User: The target is the subtilisin inhibitor domain-containing protein from Amycolatopsis acidiphila: MVVLPHAASAAEPEQALVHASPQNDCKLNVRAGADVGSTLLATLSCTNYTTCVSATDVPCGPYATGGVYTCVGSDGKQLTDNRWAEVAWRAPQKSYVAVGCAVFRA

The starting antibody Fv, with heavy (HC) and light (LC) chains each numbered sequentially, is: VH: QVQLQQSGAELMKPGASVKISCKATGYTFTDNYMEWVKQRPGHGLEWIGEIINYLDQTNYNEKFKGKATFTADTSSNTAYMQLSSLTSEDSAVYYCARSTRQIGNGGLYWGQGTSVTVSS VL: DIKMTQSPSSMYASLGERVTITCKASQDIYGFVSWFQQKPGKSPKTLIYRASRLADGVPSRFSGSGSGQDYSLTISSLEYEDMGIYYCLQRLQYPLTFGSGTKLEIK

The two are predicted to dock like this:
């Protein structure tokens, strides 16, 4: 975890962090497109992270609709979904993670 | 504190292009980006797209691909939208609006609008 | 695309009256809706974001509520300065889409 410096009297707003989940073996693929068949750029863990591209009040949203994927959701049950979050992995290259398989933290 | 100052009204002929500017003050460029919105009487508000200048990325509403092009100049804190091949359907008020990736600030801060009138 | 169906399209209300405007999304949007006010001749102003969070500087007579596909904006006691057009916006997925607007007039 990286702690950013800031002035003692004011805190800078923080970006949402994107991590893998323990329920998915602490692996989260970062892909070049919103599809499981697209180029794999990296695999995040439960301890390293990336950040959201846009609005943080929708966790890493708005979402792109893309290819269907399956993983274990936050409730511990199998999840099938098609929503993909844009992440700031290696700008200007666009990159995506599967929303339902990720953990979003402040 | 956030202020968005848009360029002035434009009277244009069909087939021409126009470039609207939106100068931002009062925020950090590293965590804020720009939305573009069209307003016509009878059509309400339409999202044109966004430019995420700190990542050099854009997202366009498919309806406006080929019509609108977004650019930005980070040194002057100014975002731009160019509209090409103007028709009467492009007559509208166009807004820029500041959006943020920062947690806890989900509101849009709107510019004053730029009226574009396309007449033959 | 997520369609936002806003109602009513227009309405008249008296000063001090409680006013409610609704938006129905074509799918669950998990509270990721914002509400805007546009006074005549002015640009839109954010009132509510994330369904129920009051934007800075917005009077407390404004509130938002809802879940799933159904959301509402309420003005607890209408004031003359509240005349204008109100819009909802979903921010869950691309493309961002607005409701068609509700024109609020005071009788």
């Amino acid at each position: 975890m990286v702690v950013l410096p800031h002035a003692a009297s004011a805190a800078e707003p923080e970006q949402a962090l994107v991590h893998a989940s323990p329920q998915n073996d602490c692996k989260l693929n970062v892909r070049a497109g919103a599809d499981v068949g697209s180029t794999l750029l990296a695999t995040l863990s439960c301890t390293n992270y990336t950040t959201c591209v846009s609005a943080t009040d929708v966790p890493c949203g708005p979402y792109a609709t893309g290819g269907v994927y399956t993983c274990v959701g936050s409730d511990g049950k199998q999840l099938t979904d098609n929503r993909w979050a844009e992440v700031a992995w290696r700008a200007p290259q666009k990159s995506y993670v599967a929303v339902g398989c990720a953990v979003f933290r402040a | 504190q956030v202020q968005l100052q848009q360029s002035g009204a434009e009277l244009m002929k069909p087939g021409a292009s126009v470039k609207i500017s939106c100068k931002a003050t009062g925020y950090t460029f590293t965590d804020n980006y720009m939305e573009w919105v069209k307003q016509r009487p009878g059509h309400g508000l339409e999202w044109i797209g966004e430019i995420i200048n700190y990542l050099d990325q854009t997202n366009y509403n498919e309806k406006f691909k080929g019509k609108a092009t977004f650019t930005a100049d980070t040194s002057s804190n100014t975002a731009y939208m160019q509209l090409s091949s103007l028709t009467s359907e492009d007559s509208a008020v166009y807004y820029c609006a500041r959006s943020t990736r920062q947690i806890g600030n989900g509101g849009l801060y709107w510019g004053q609008g730029t009226s574009v009138t396309v007449s033959s | 695309d997520i369609k936002m169906t806003q109602s009513p399209s227009s309405m008249y209300a008296s000063l001090g009256e409680r006013v409610t405007i609704t938006c129905k999304a074509s799918q669950d949007i998990y509270g990721f809706v914002s509400w805007f006010q546009q006074k005549p001749g002015k640009s839109p102003k954010t009132l509510i974001y994330r369904a129920s969070r009051l934007a800075d500087g917005v009077p407390s007579r404004f509130s938002g509520s809802g879940s799933g596909q159904d959301y509402s904006l309420t003005i607890s006691s209408l004031e003359y300065e509240d005349m204008g057009i109100y819009y909802c916006l979903q921010r869950l997925q691309y493309p961002l889409t607005f409701g068609s607007g509700t024109k609020l007039e005071i009788k």

Advisor: All structures and substitution effects here are inferred from computation, not measured.

User: HC R101 rests against target Q15 and S54. If HC R101→K were made, would binding suffer?

Advisor: Yes, predicted binding suffers badly, and no reliable pose emerges. Lysine keeps the charge, so arginine's reach or flat tip may matter in this starting loop.

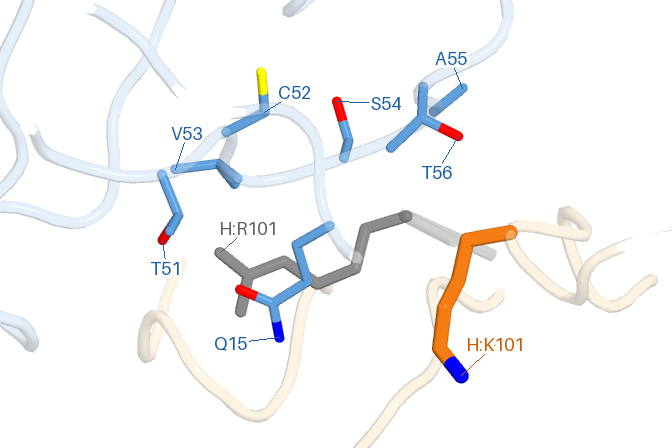
HC R101→K overlaid on the earlier pose near target Q15 and S54, with the old side chain gray, the new orange and the target blue. Each close-up shows one of several predicted models, with close polar atoms joined by dashes; the text counts only contacts that most of the models share.

User: Does HC R101→P, at that same contact, make a better or worse binder?

Advisor: A much worse one, by prediction, with no dependable placement. Proline lacks arginine's reach and may also distort CDR-H3.

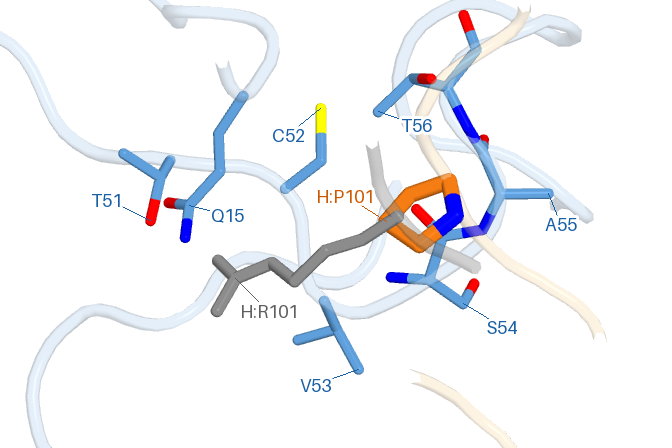
HC R101→P overlaid on the earlier pose near target Q15 and S54.

User: HC Y54 hydrogen-bonds to the target's V53 backbone, and HC N59 to target E86 and K94. Can I order HC Y54→R, N59→K and R101→K without losing binding?

Advisor: No, binding likely drops sharply, and the pose is uncertain. HC R101→K is damaging alone, so this says little about the other substitutions.

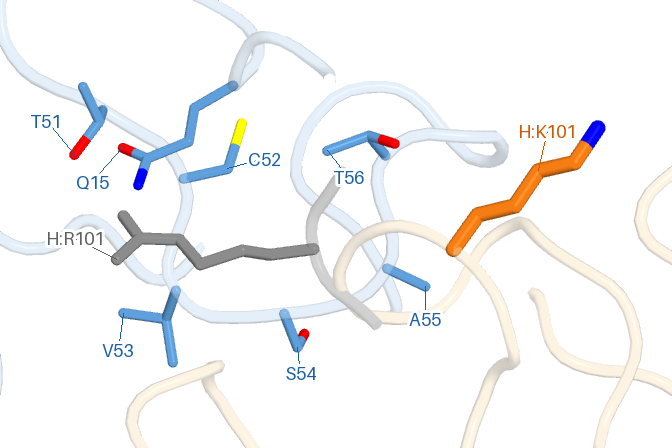
HC R101→K overlaid on the earlier pose beside target Q15, V53 and S54.

User: HC I103 touches target E14, A16 and A106, and shares a backbone hydrogen bond with E14. After HC I103→D with R101→K, how well does the antibody bind?

Advisor: Probably far less well, with no trustworthy pose. Aspartate might repel target E14, but the lysine could explain the loss by itself.

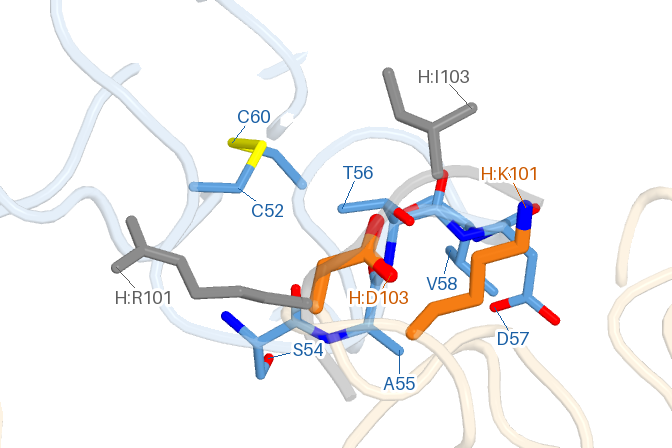
HC I103→D and R101→K overlaid on the earlier pose near target S54, T56 and D57.

User: HC Y33 lies against target S54, HC T100 grazes target A55 and T56, and HC G106 grazes target D57. Do HC Y33→L, T100→H and G106→D compromise recognition?

Advisor: Yes, predicted recognition falls severely, leaving the placement unresolved. Crowding or repulsion from target D57 could contribute, but no substitution is isolated.

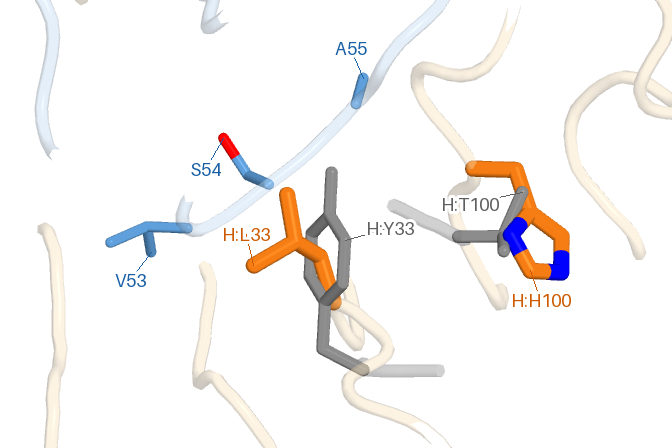
HC Y33→L and T100→H overlaid on the earlier pose near target V53, S54 and A55.

User: Would binding suffer with HC I103→F alone, replacing the isoleucine against target E14, A16 and A106?

Advisor: Yes, a large loss is predicted, without a convincing pose. The ring is hydrophobic too, but may not fit isoleucine's space.

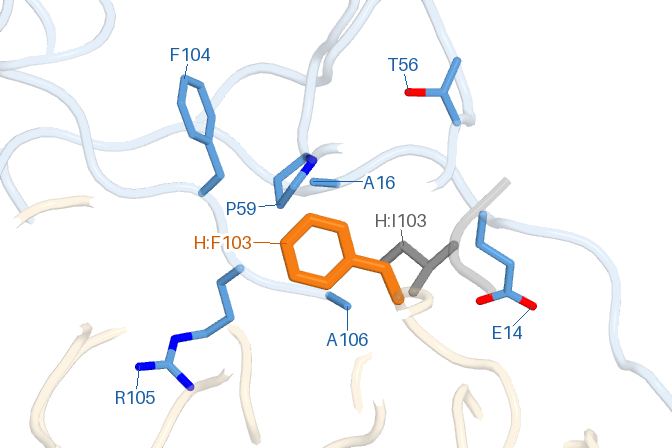
HC I103→F with target E14, A16 and A106.

User: LC Y94 covers target P62 and makes a backbone hydrogen bond with target Y63. Is LC Y94→I better or worse?

Advisor: Much worse in the prediction, and no pose is credible. Aromatic rings stack well on proline, which branched isoleucine probably cannot imitate.

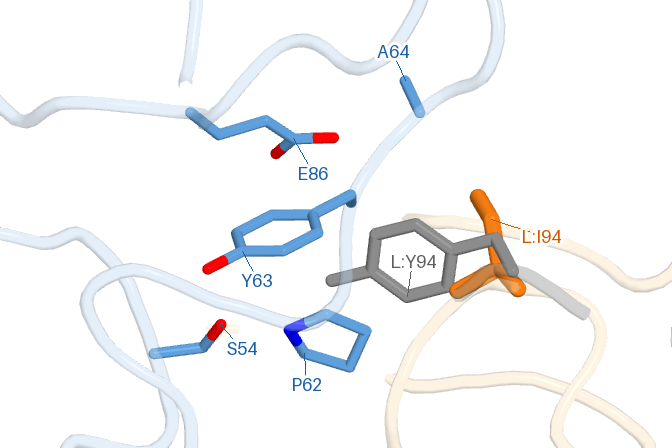
LC Y94→I overlaid on the earlier pose near target P62 and Y63.

User: HC Q57 hydrogen-bonds to the backbone of target P92 and Q93 and leans on target K94. Can I order HC Q57→I without losing binding?

Advisor: Yes, binding should improve, and this becomes the working design. Isoleucine nestles against target V53 and P92. Covering that nonpolar patch apparently outweighs the lost hydrogen bonds and a lost contact between LC R50 and target D57.

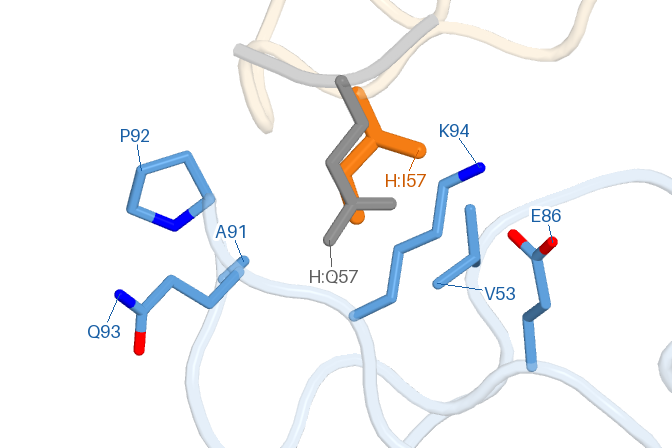
HC Q57→I with target V53, P92, Q93 and K94.

User: HC S99 has no steady contact, HC Q102 now skims target P13 and T56, and LC F32 sits on target D57, V58 and P59. How is binding after HC S99→R, HC Q102→I and LC F32→Y?

Advisor: Probably better, and all three join the working design. HC R99 reaches target T56, LC Y32 keeps the phenylalanine's partners, and HC I102 makes no lasting contact. HC Y54 loses its bond to target V53. The arginine's added contact may help, but the credit cannot be divided.

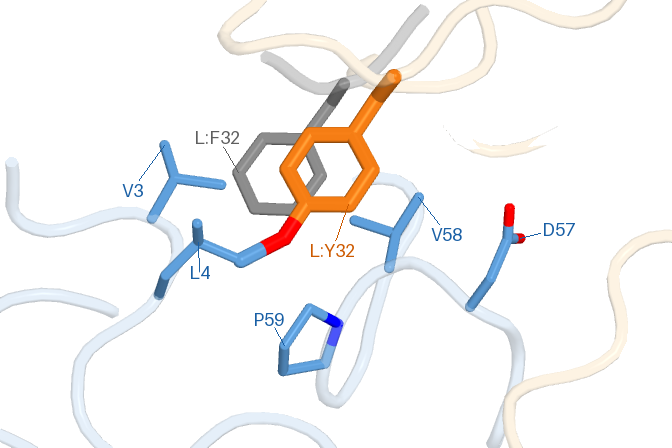
LC F32→Y with target D57, V58 and P59.

User: LC Y94 now lies against both target P62 and Y63. Does LC Y94→T compromise recognition?

Advisor: Yes, predicted recognition is greatly weakened. Threonine keeps the P62 contact and backbone bond, but the pose shifts, and neither it nor LC Q93 packs against target Y63. As with isoleucine, a short branched side chain seems a poor substitute for the ring.

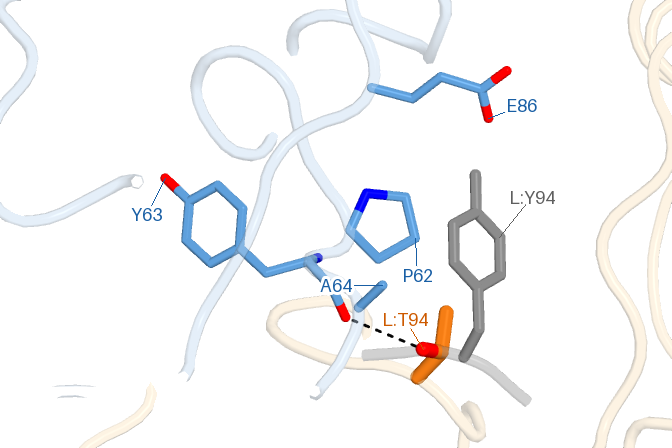
LC Y94→T with target P62 and Y63.

User: HC Y33 touches target S54 and bonds to the target's A55 backbone, HC I57 covers target V53 and P92, and HC R99 meets target T56. Would binding suffer with HC Y33→V, I57→Y and R99→S?

Advisor: No, it is predicted to hold steady, and the working design stays. HC Y57 adds contacts with target A91 and K94 and a hydrogen bond to E86. HC V33 and S99 only brush the target, and HC L55 leaves target A88, so gains may offset losses.

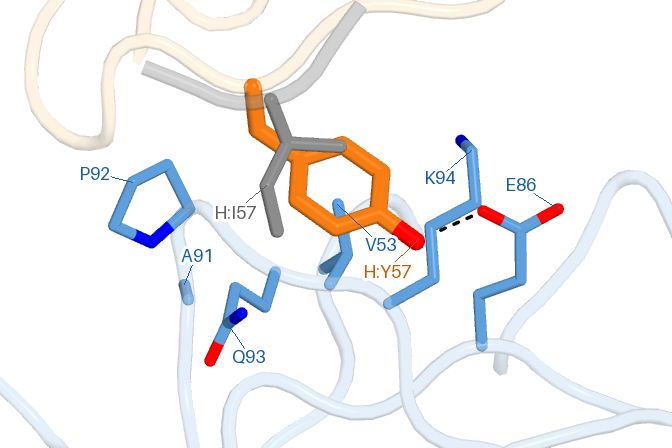
HC I57→Y with target V53, E86, P92 and K94.

User: With HC I57 still on target V53 and P92, and framework residue LC Y49 grazing target D57, are HC I57→F and LC Y49→E better or worse?

Advisor: Far worse, as modelled. HC F57 keeps those partners and reaches target E86 and K94, but cannot hydrogen-bond to E86 as tyrosine does. LC E49 makes no steady contact and may be repelled by target D57. HC L55 also loses target A88, and LC Y94 its packing against target Y63. Either substitution could be responsible.

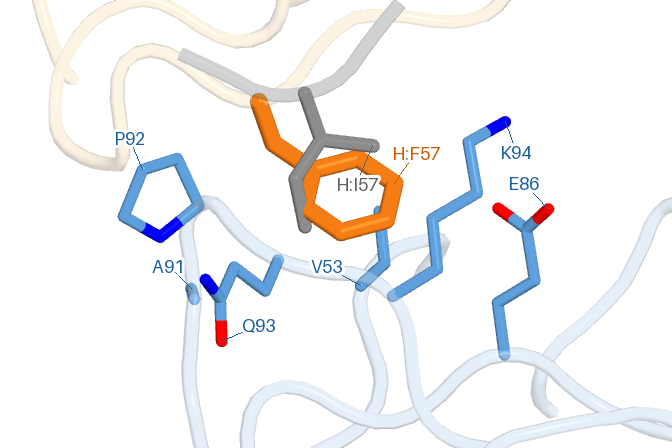
HC I57→F with target V53, E86, P92 and K94.

User: HC Y33 meets target S54 and A55, HC L55 touches target V53, A88 and A91, and HC G104 skims target T56 and D57. Can I order HC Y33→W, L55→W and G104→Y without losing binding?

Advisor: Yes, binding should stay comparable, so the working design is unchanged. HC W33 trades its hydrogen bond for packing across target S54 to T56. HC W55 adds target T51 and a bond to the V53 backbone, while HC Y104 finds no stable partner. There seems to be room for large rings, without net benefit.

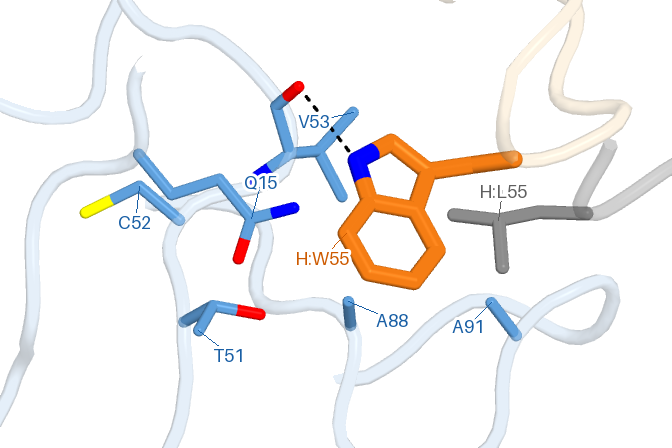
HC L55→W with target T51, V53, A88 and A91.

User: HC N32 has no steady contact, and HC R101 now only brushes target P13 and E14. How is binding after HC N32→S and R101→S?

Advisor: Probably about the same, and neither is kept. HC S32 stays clear, and HC S101 lightly touches target E14, A55 and T56. HC R99 gains a hydrogen bond to target S54, and LC R50 regains target D57. HC R101 may matter less now that HC R99 can take over nearby.

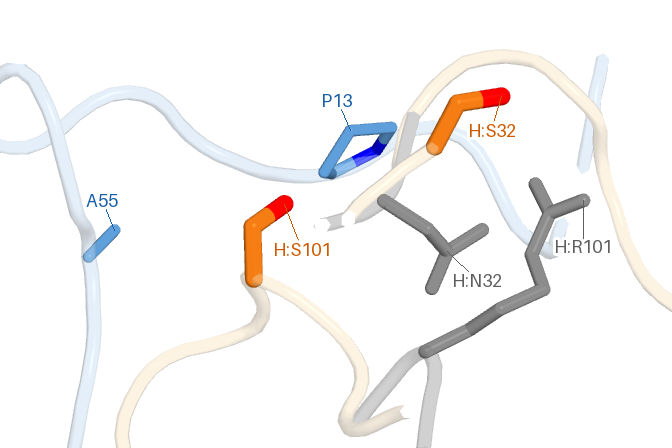
HC R101→S and N32→S near target P13 and A55, with the old binder overlaid on the new pose.

User: HC L55 sits on target V53, A88 and A91, while LC Q93 touches target Y63 and hydrogen-bonds to T65. Do HC L55→F and LC Q93→I compromise recognition?

Advisor: No, predicted recognition improves, and both enter the working design. HC F55 covers the same nonpolar patch, perhaps more fully. LC I93 gives up the hydrogen bond but lies against target Y63 and R83. Better hydrophobic packing at either site could explain the gain.

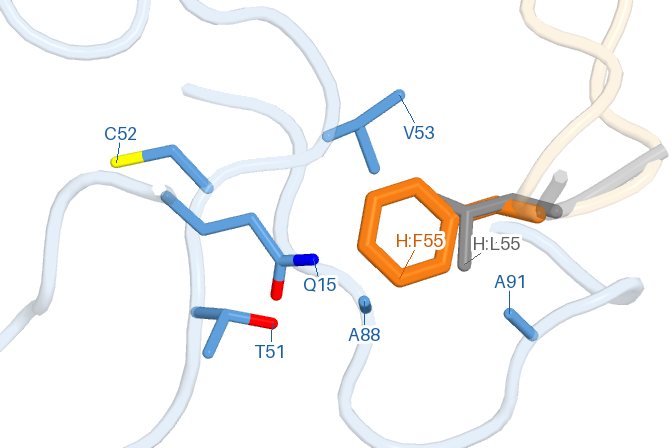
HC L55→F with target V53, A88 and A91.

User: HC I57 covers target V53 and P92, HC N59 bonds to target E86 and K94, and LC Y32 spans target D57 to P59. Would binding suffer with HC I57→R, HC N59→E and LC Y32→V?

Advisor: Yes, predicted binding falls, so these are dropped. Salt bridges link HC R57 to target E86, HC E59 to target K94, and LC R91 to target D57. However, HC E59 sits near the like-charged E86, LC V32 touches only D57, and HC T58 loses its backbone bond to K94. The new charge pairs apparently cannot repay that repulsion and the lost packing.

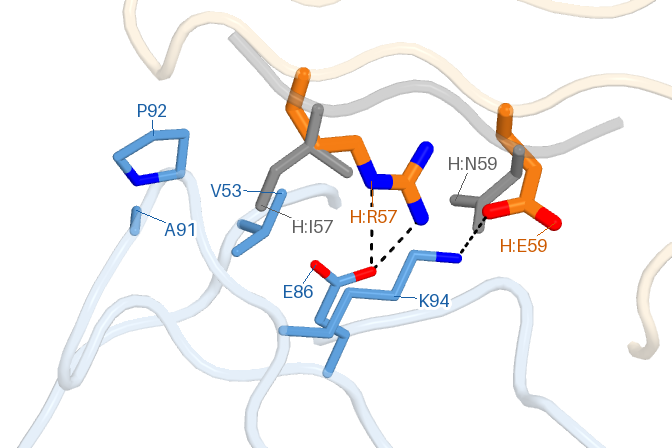
HC I57→R and N59→E with target V53, E86, P92 and K94.

User: Which design is best overall, and what does this target want?

Advisor: The best carries HC L55→F, Q57→I, S99→R and Q102→I with LC F32→Y and Q93→I. It is predicted to bind far better than the start, with a confidently modelled interface: VH: QVQLQQSGAELMKPGASVKISCKATGYTFTDNYMEWVKQRPGHGLEWIGEIINYFDITNYNEKFKGKATFTADTSSNTAYMQLSSLTSEDSAVYYCARRTRIIGNGGLYWGQGTSVTVSS VL: DIKMTQSPSSMYASLGERVTITCKASQDIYGYVSWFQQKPGKSPKTLIYRASRLADGVPSRFSGSGSGQDYSLTISSLEYEDMGIYYCLQRLIYPLTFGSGTKLEIK

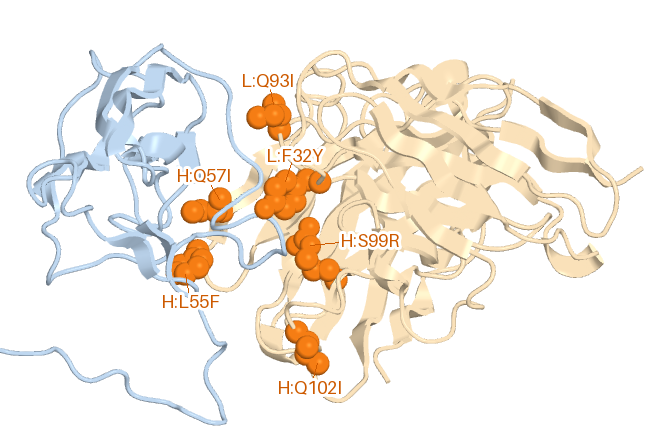
The final complex, with the target pale blue, the binder pale orange and the changed side chains as orange spheres.

The predictions favor hydrophobic cover for target V53, A88, A91 and P92, supplied by HC I52, F55 and I57. Of the gains, only HC Q57→I is isolated. Next to that patch, neutral HC N59 suits the oppositely charged target E86 and K94, with the HC T58 backbone also holding K94.

On the light chain, they favor an aromatic LC Y94 over target P62 and Y63, supported by LC L92, I93 and L96, and a ring at LC 32 across target D57 to P59. In CDR-H3, HC R99 meets target T56, and HC R101 appears replaceable by serine only in a later design that contains R99.

They disfavor short branched residues at LC 94 and, at least in the starting loop, lysine or proline at HC 101 and phenylalanine at HC 103. More tentatively, they argue against acidic residues near target D57 or E86, and against trading nonpolar packing for salt bridges.